Q: What is the starting design, and how does it sit? It is a nanobody against a stress-response A/B barrel domain-containing protein.

Target: MSANLSASLRHVVLFAFKDAAGADEIDAIASDFATLKNAIPAVAGFEWGTNVSPEGLNQGFTHCFTLSFRSVEDRDAYLVHPEHQRFVSTLGGLLEKSLVIDYWAQEE

Starting nanobody: QVQLVETGGGLVQPGGSLRLSCAASGFPVRILYSGWARQVPGKGLEWVSYIKEDGSIYYQDSVKGRFTISRDNAKSTVYLQMNSLKPEDTAVYYCATLSLFEDLPFPTASWGQGTQVTVSS

The two are predicted to dock like this:
């Protein structure tokens, strides 16, 4: 058994922004989201990026944020954490839609 | 929105018991999670126990067998019975819910004001 068992629960969040959302506001949201990994101990991993797929199949989603957790309990602690809820409150009016998928990462 | 009011904290000796209550008001479409988190001095916020929408219950390992969460839907109240209390249970305990509201695009957490639990001889 490996002592380096990773945080294998993934919480993937995709954002599509309204046309009226300004580039500076969108950048601030991405930066603010990134701060949560340091503010919330339950977050074991965090990465994000913007769509660079040439296929045109992103359905309006431009930003993808992937968080990793060691357990369901840590993911649940993240969801209700005051810093996460503060972040969520800043999204109002700017998002057209979001898509959230949680899954256990599979080897291979 | 949901408002949460906690009662039942206090000072107790090791081995003692306390019962926390959390009365909720508001009109969510669905309550996804309800339960208790705590802020231990020198540590971050951690879940203690919660009840999911489907009725399944979580307990943190350190409280399993000593704490019991329950819910009275008629009174919109969640309880945490804390038995065999230890000094390491000393914390501010917060009632928390995660709920869906008709007019909001994301689940919204609600937090109580917090109630201090101190276990000391």

A: The structures here are models, so every effect on binding is a prediction rather than a measurement. Numbering runs sequentially along each chain. The nanobody lies against a largely helical surface. Its Tyr33 (CDR1), Tyr50 (CDR2) and framework Trp47 gather around target Asp76, with Tyr58 (CDR2) on target Glu73. In CDR3, Leu98, Phe106 and Ala109 cover a mostly hydrophobic stretch from target Leu79 to Leu95. Framework Leu45 and Trp111 rest against target Pro82.

Q: What does Tyr33→Lys do? The tyrosine lies against target Asp76 and hydrogen-bonds to it.

A: Predicted binding is sharply reduced, and the mutant has no reliable pose. Lysine could pair with aspartate, but that apparently cannot replace a broad, flat ring here.

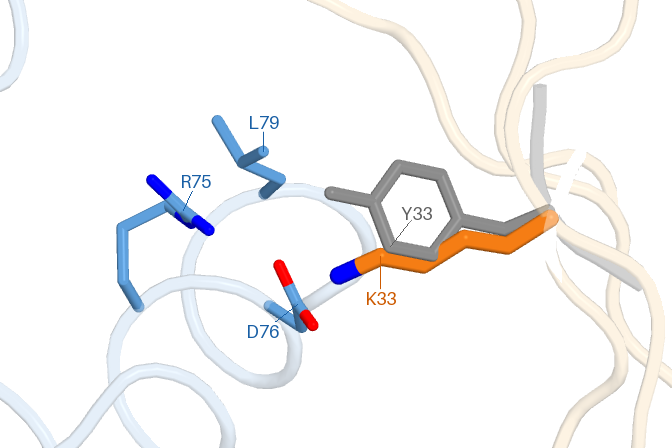
Tyr33→Lys is overlaid on the parent's pose near target Arg75, Asp76 and Leu79, with the old side chain gray, the new one orange and target residues blue. Dashes in these pictures mark polar contacts in a single prediction; a bond that most other predictions lack is treated as absent in the text.

Q: Tyr50 also contacts and hydrogen-bonds to target Asp76. What about Tyr50→Met?

A: This is expected to be a weaker binder, with uncertain placement. Methionine keeps hydrophobic bulk but probably offers the carboxylate too little polar support.

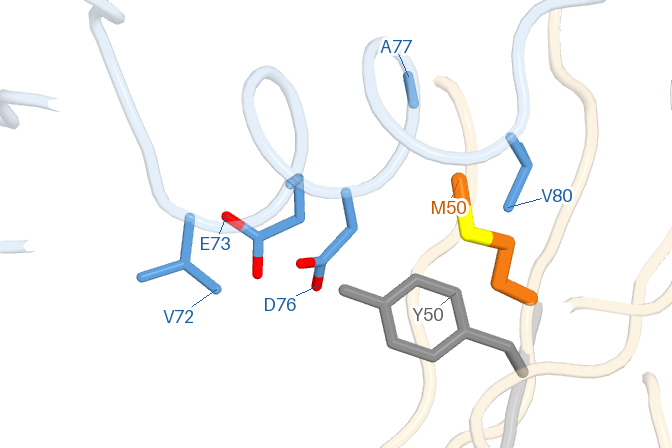
Tyr50→Met is shown with target Glu73, Asp76 and Ala77.

Q: And Leu98→Ser, where the nanobody's leucine nestles against target Leu79 and Val80?

A: It is predicted to diminish binding greatly, and no dependable complex emerges. Small, polar serine likely leaves those hydrophobic side chains uncovered.

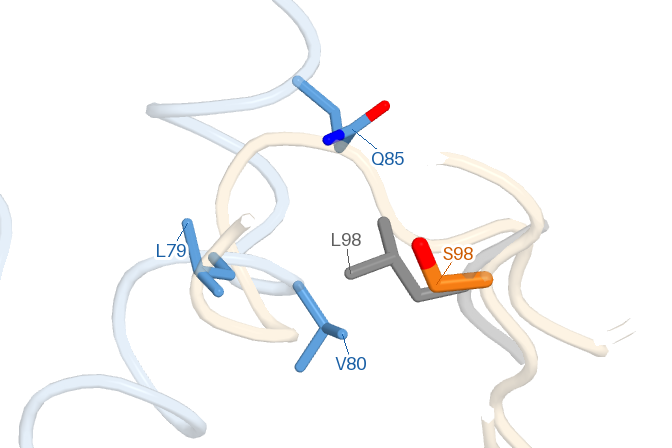
Leu98→Ser is overlaid on the parent's pose beside target Leu79, Val80 and Gln85.

Q: How does Tyr33→Glu/Thr108→Asn/Ala109→Pro fare? Tyr33 meets target Asp76 and Thr108 grazes Gln85. Ala109 touches Val80 and Gln85, hydrogen-bonding to the latter through its backbone.

A: The combination is expected to hurt badly, and its pose is unresolved. Glutamate may repel target Asp76, and proline has no backbone NH to donate, but their effects cannot be separated.

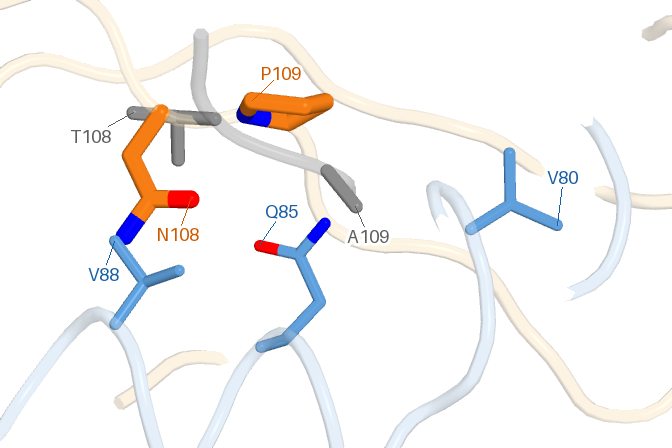
Thr108→Asn and Ala109→Pro appear with target Val80, Gln85 and Val88.

Q: What about Tyr33→Lys/Phe106→Gly/Thr108→Lys? Alongside the contacts at 33 and 108, this involves Phe106, which covers target Val88, Leu91 and Leu95.

A: Predicted binding drops steeply, with no trustworthy placement. Glycine strips away a hydrophobic side chain, but Lys33 alone is already predicted to be very damaging, so this says little about the other positions.

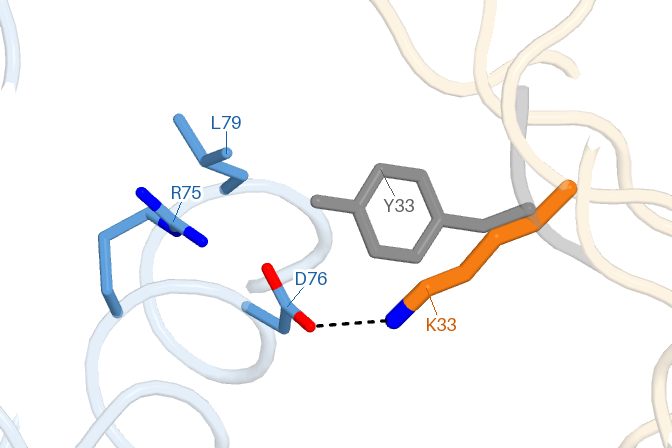
Tyr33→Lys is shown near target Arg75, Asp76 and Leu79.

Q: Lys52, in CDR2, only brushes target Val72 and Asp76. What does Lys52→Tyr do?

A: Predicted binding is improved, and this becomes the parent. Tyr52 lies against target Asp76 and hydrogen-bonds to it, probably because a rigid ring positions its donor better than flexible lysine does. Tyr33 shifts its hydrogen bond to that aspartate's backbone and reaches target Val80, while Trp47 gains contact with target Glu73.

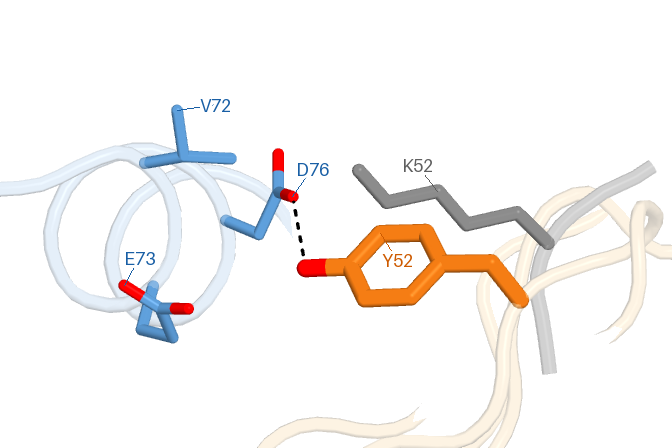
Lys52→Tyr is shown with target Val72, Glu73 and Asp76.

Q: In this parent, Tyr33 touches target Asp76 and Val80, Tyr50 touches Asp76 and Ala77, and Tyr58 touches Glu73. What of Tyr33→Trp/Tyr50→Arg/Tyr58→Thr?

A: A much weaker binder is expected, with no convincing pose. Tryptophan or arginine may crowd the site, and threonine may fall short of target Glu73, but none is isolated.

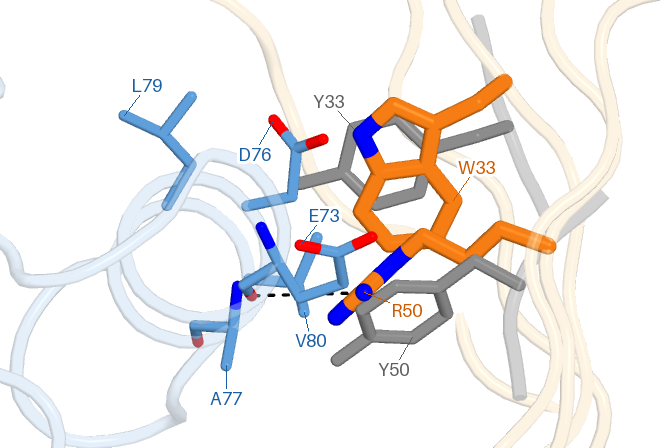
Tyr33→Trp and Tyr50→Arg appear with target Glu73, Asp76, Leu79 and Val80.

Q: And Tyr50→Phe/Phe106→Ser/Ala109→Ser? The old residues meet target Asp76 and Ala77, the Val88 patch, and Val80 and Gln85, respectively.

A: These are predicted to diminish binding severely, leaving the arrangement uncertain. Losing hydrophobic cover in CDR3 is a plausible cause, though the missing hydroxyl at 50 could contribute.

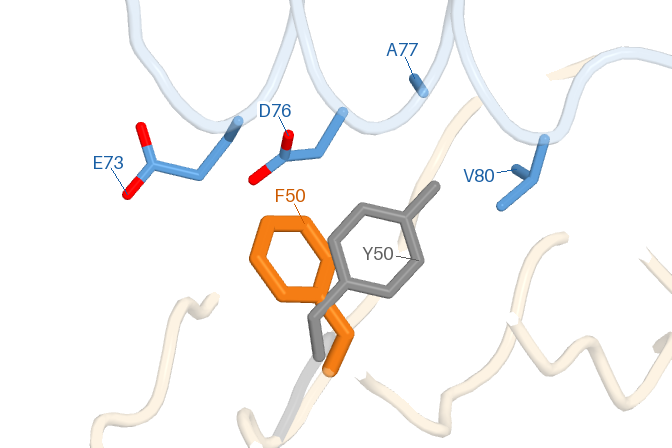
Tyr50→Phe is overlaid on the parent's pose with target Glu73, Asp76, Ala77 and Val80.

Q: What happens with Tyr33→Phe/Phe106→Tyr/Thr108→Leu? Tyr33 bonds to the backbone of target Asp76 and touches Val80, Phe106 spans Val88, Leu91 and Leu95, and Thr108 skims Gln85.

A: This is predicted to boost binding greatly, and it is the new parent. Phe33 still covers target Asp76 and Val80 without the hydrogen bond. Tyr106 keeps Val88 and Leu91, while Leu108 lightly touches Gln85 and Val88. Framework Trp47 gains a hydrogen bond to the backbone of target Glu73 and contact with Asp76 and Val80, while Tyr50 leaves Ala77. Better overall seating may explain the gain, but no single mutation can be credited.

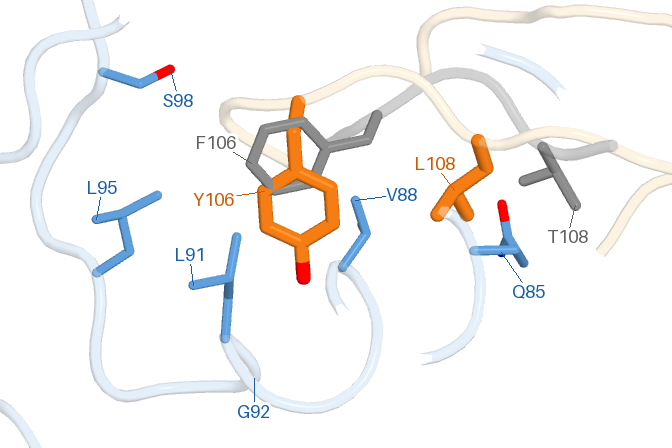
Phe106→Tyr and Thr108→Leu are shown with target Gln85, Val88, Leu91 and Leu95.

Q: How about Phe33→Lys/Tyr50→Met/Tyr58→Leu? Phe33 covers target Asp76 and Val80, Tyr50 hydrogen-bonds to Asp76, and Tyr58 leans on Glu73.

A: Predicted binding is heavily reduced, and the models give no firm pose. Lys33 and Met50 are each unfavorable alone in the starting design and probably remain so, which leaves Leu58 hard to judge.

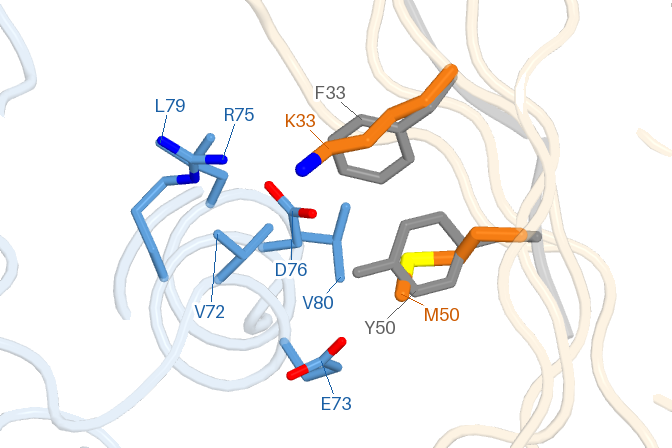
Phe33→Lys and Tyr50→Met are overlaid on the parent's pose near target Glu73, Asp76 and Val80.

Q: What does Tyr52→Phe do, given the tyrosine's contact and hydrogen bond with target Asp76?

A: It is expected to hurt a great deal, and the mutant cannot be placed with confidence. Only the hydroxyl is removed, which suggests that its hydrogen bond matters.

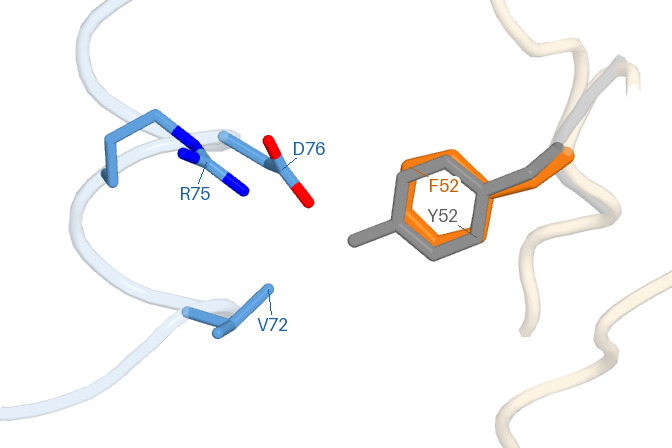
Tyr52→Phe is overlaid on the parent's pose beside target Val72, Arg75 and Asp76.

Q: And Asp54→Gly, at a CDR2 position with no lasting target contact?

A: Predicted binding is essentially unchanged, and the parent stays. Glycine does not engage the target either, so the position seems to lie outside the interface.

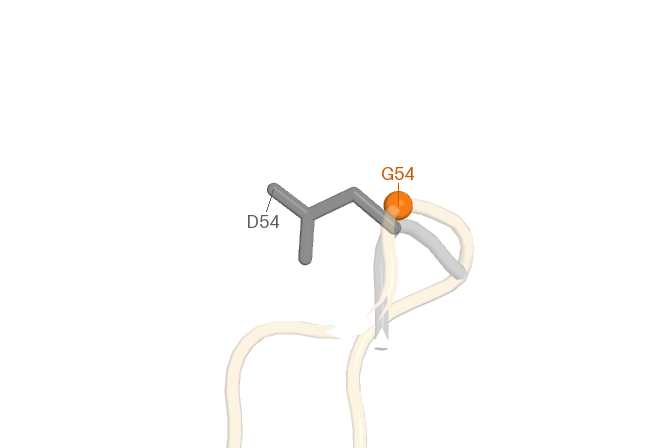
Asp54→Gly is shown, with no target residue near enough to draw.

Q: What about Tyr50→Lys/Ser56→Thr/Phe101→Pro? Tyr50 touches and hydrogen-bonds to target Asp76, while Ser56 in CDR2 and Phe101 in CDR3 make no persistent contact.

A: The mutant is expected to be a stronger binder and takes over as parent. Lys50 lies against target Asp76 and forms salt bridges with both it and Glu73, acids about a helical turn apart. That charge pairing is the likeliest explanation. Thr56 and Pro101 stay clear of the target, although they could affect loop shape.

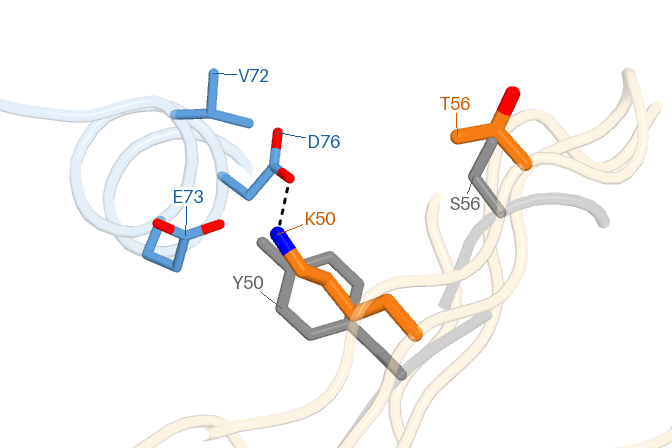
Tyr50→Lys and Ser56→Thr appear with target Val72, Glu73 and Asp76.

Q: How does Tyr52→Arg fare, replacing the ring that hydrogen-bonds to target Asp76?

A: Predicted binding is strongly reduced. Arg52 makes a salt bridge with target Asp76 but also comes close to the positive target Arg75. Repulsion and the lost ring probably outweigh the new pairing.

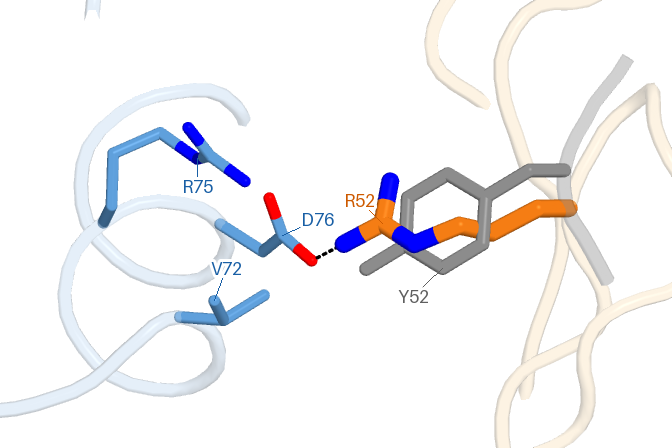
Tyr52→Arg is shown with target Val72, Arg75 and Asp76.

Q: And Phe33→His, where the ring rests on target Asp76 and Val80?

A: This is predicted to diminish binding sharply, with no settled pose. Histidine is aromatic but smaller and more polar, so it likely suits target Val80 poorly.

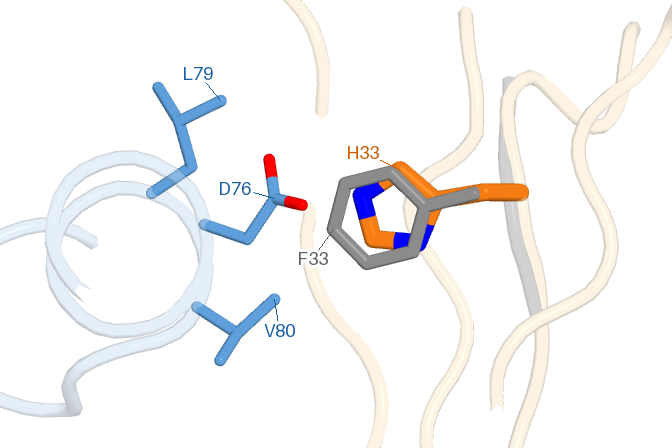
Phe33→His is shown beside target Asp76, Leu79 and Val80.

Q: What of Phe33→Tyr/Lys50→Tyr/Tyr52→Ser? All the old residues touch target Asp76, with Phe33 also on Val80, Lys50 salt-bridged to Glu73 and Asp76, and Tyr52 hydrogen-bonded to Asp76.

A: A far weaker binder is expected, and its position is unclear. Tyr33 and Tyr50 are compatible with earlier parents, so suspicion falls on serine being too short to reach target Asp76. Undoing the salt bridges may add to the loss.

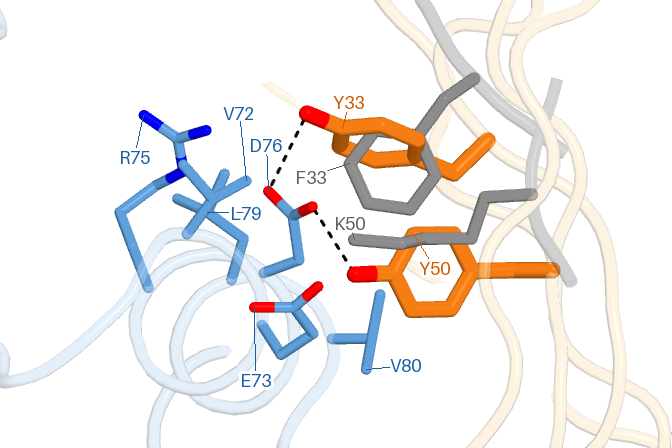
Phe33→Tyr and Lys50→Tyr appear with target Glu73, Asp76 and Val80.

Q: What does Tyr52→Phe do in this parent, where Lys50 accompanies the tyrosine's hydrogen bond to target Asp76?

A: Here too it is expected to hurt greatly. Phe52 still lies against target Asp76 but cannot hydrogen-bond, and Lys50 loses its salt bridge to target Glu73. The hydroxyl may help hold this whole polar cluster in place.

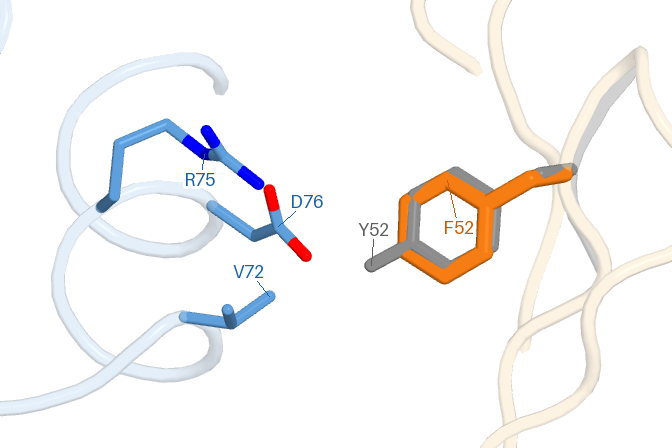
Tyr52→Phe is shown with target Val72, Arg75 and Asp76.

Q: Which design comes out best overall?

A: It is the one carrying Tyr33→Phe/Tyr50→Lys/Lys52→Tyr/Ser56→Thr/Phe101→Pro/Phe106→Tyr/Thr108→Leu. Its predicted binding is greatly improved over the start, and its interface is modeled with confidence.

Final nanobody: QVQLVETGGGLVQPGGSLRLSCAASGFPVRILFSGWARQVPGKGLEWVSKIYEDGTIYYQDSVKGRFTISRDNAKSTVYLQMNSLKPEDTAVYYCATLSLPEDLPYPLASWGQGTQVTVSS

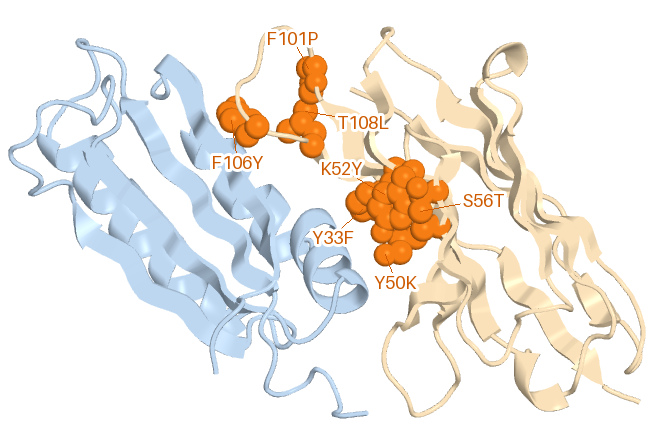
The whole final complex shows the target in pale blue, the nanobody in pale orange and the side chains that differ from the start as orange spheres.

Q: What does this target want from a binder?

A: The predictions favor surrounding target Asp76 with complementary side chains: phenylalanine at nanobody position 33, which also covers Val80; tyrosine at 52, with its hydroxyl intact; and lysine at 50, which also reaches Glu73. Support for Phe33 and Lys50 comes partly or wholly from combined mutations. Nanobody Trp47 and Tyr58 flank this cluster.

Farther along, the models favor hydrophobic cover, with nanobody Leu98 on target Leu79 and Val80, Trp111 on Val80, and an aromatic ring at 106 on Val88 and Leu91. Backbone hydrogen bonds from nanobody Ala109 to target Gln85, and from Pro105 to target Ser98, complete the interface.

The predictions disfavor lysine or histidine at 33, methionine at 50, phenylalanine or arginine at 52, and serine in place of the nanobody's Leu98. Positive charge appears useful where it reaches target Glu73 and Asp76 together, but best avoided beside Arg75 or in place of the ring covering Val80.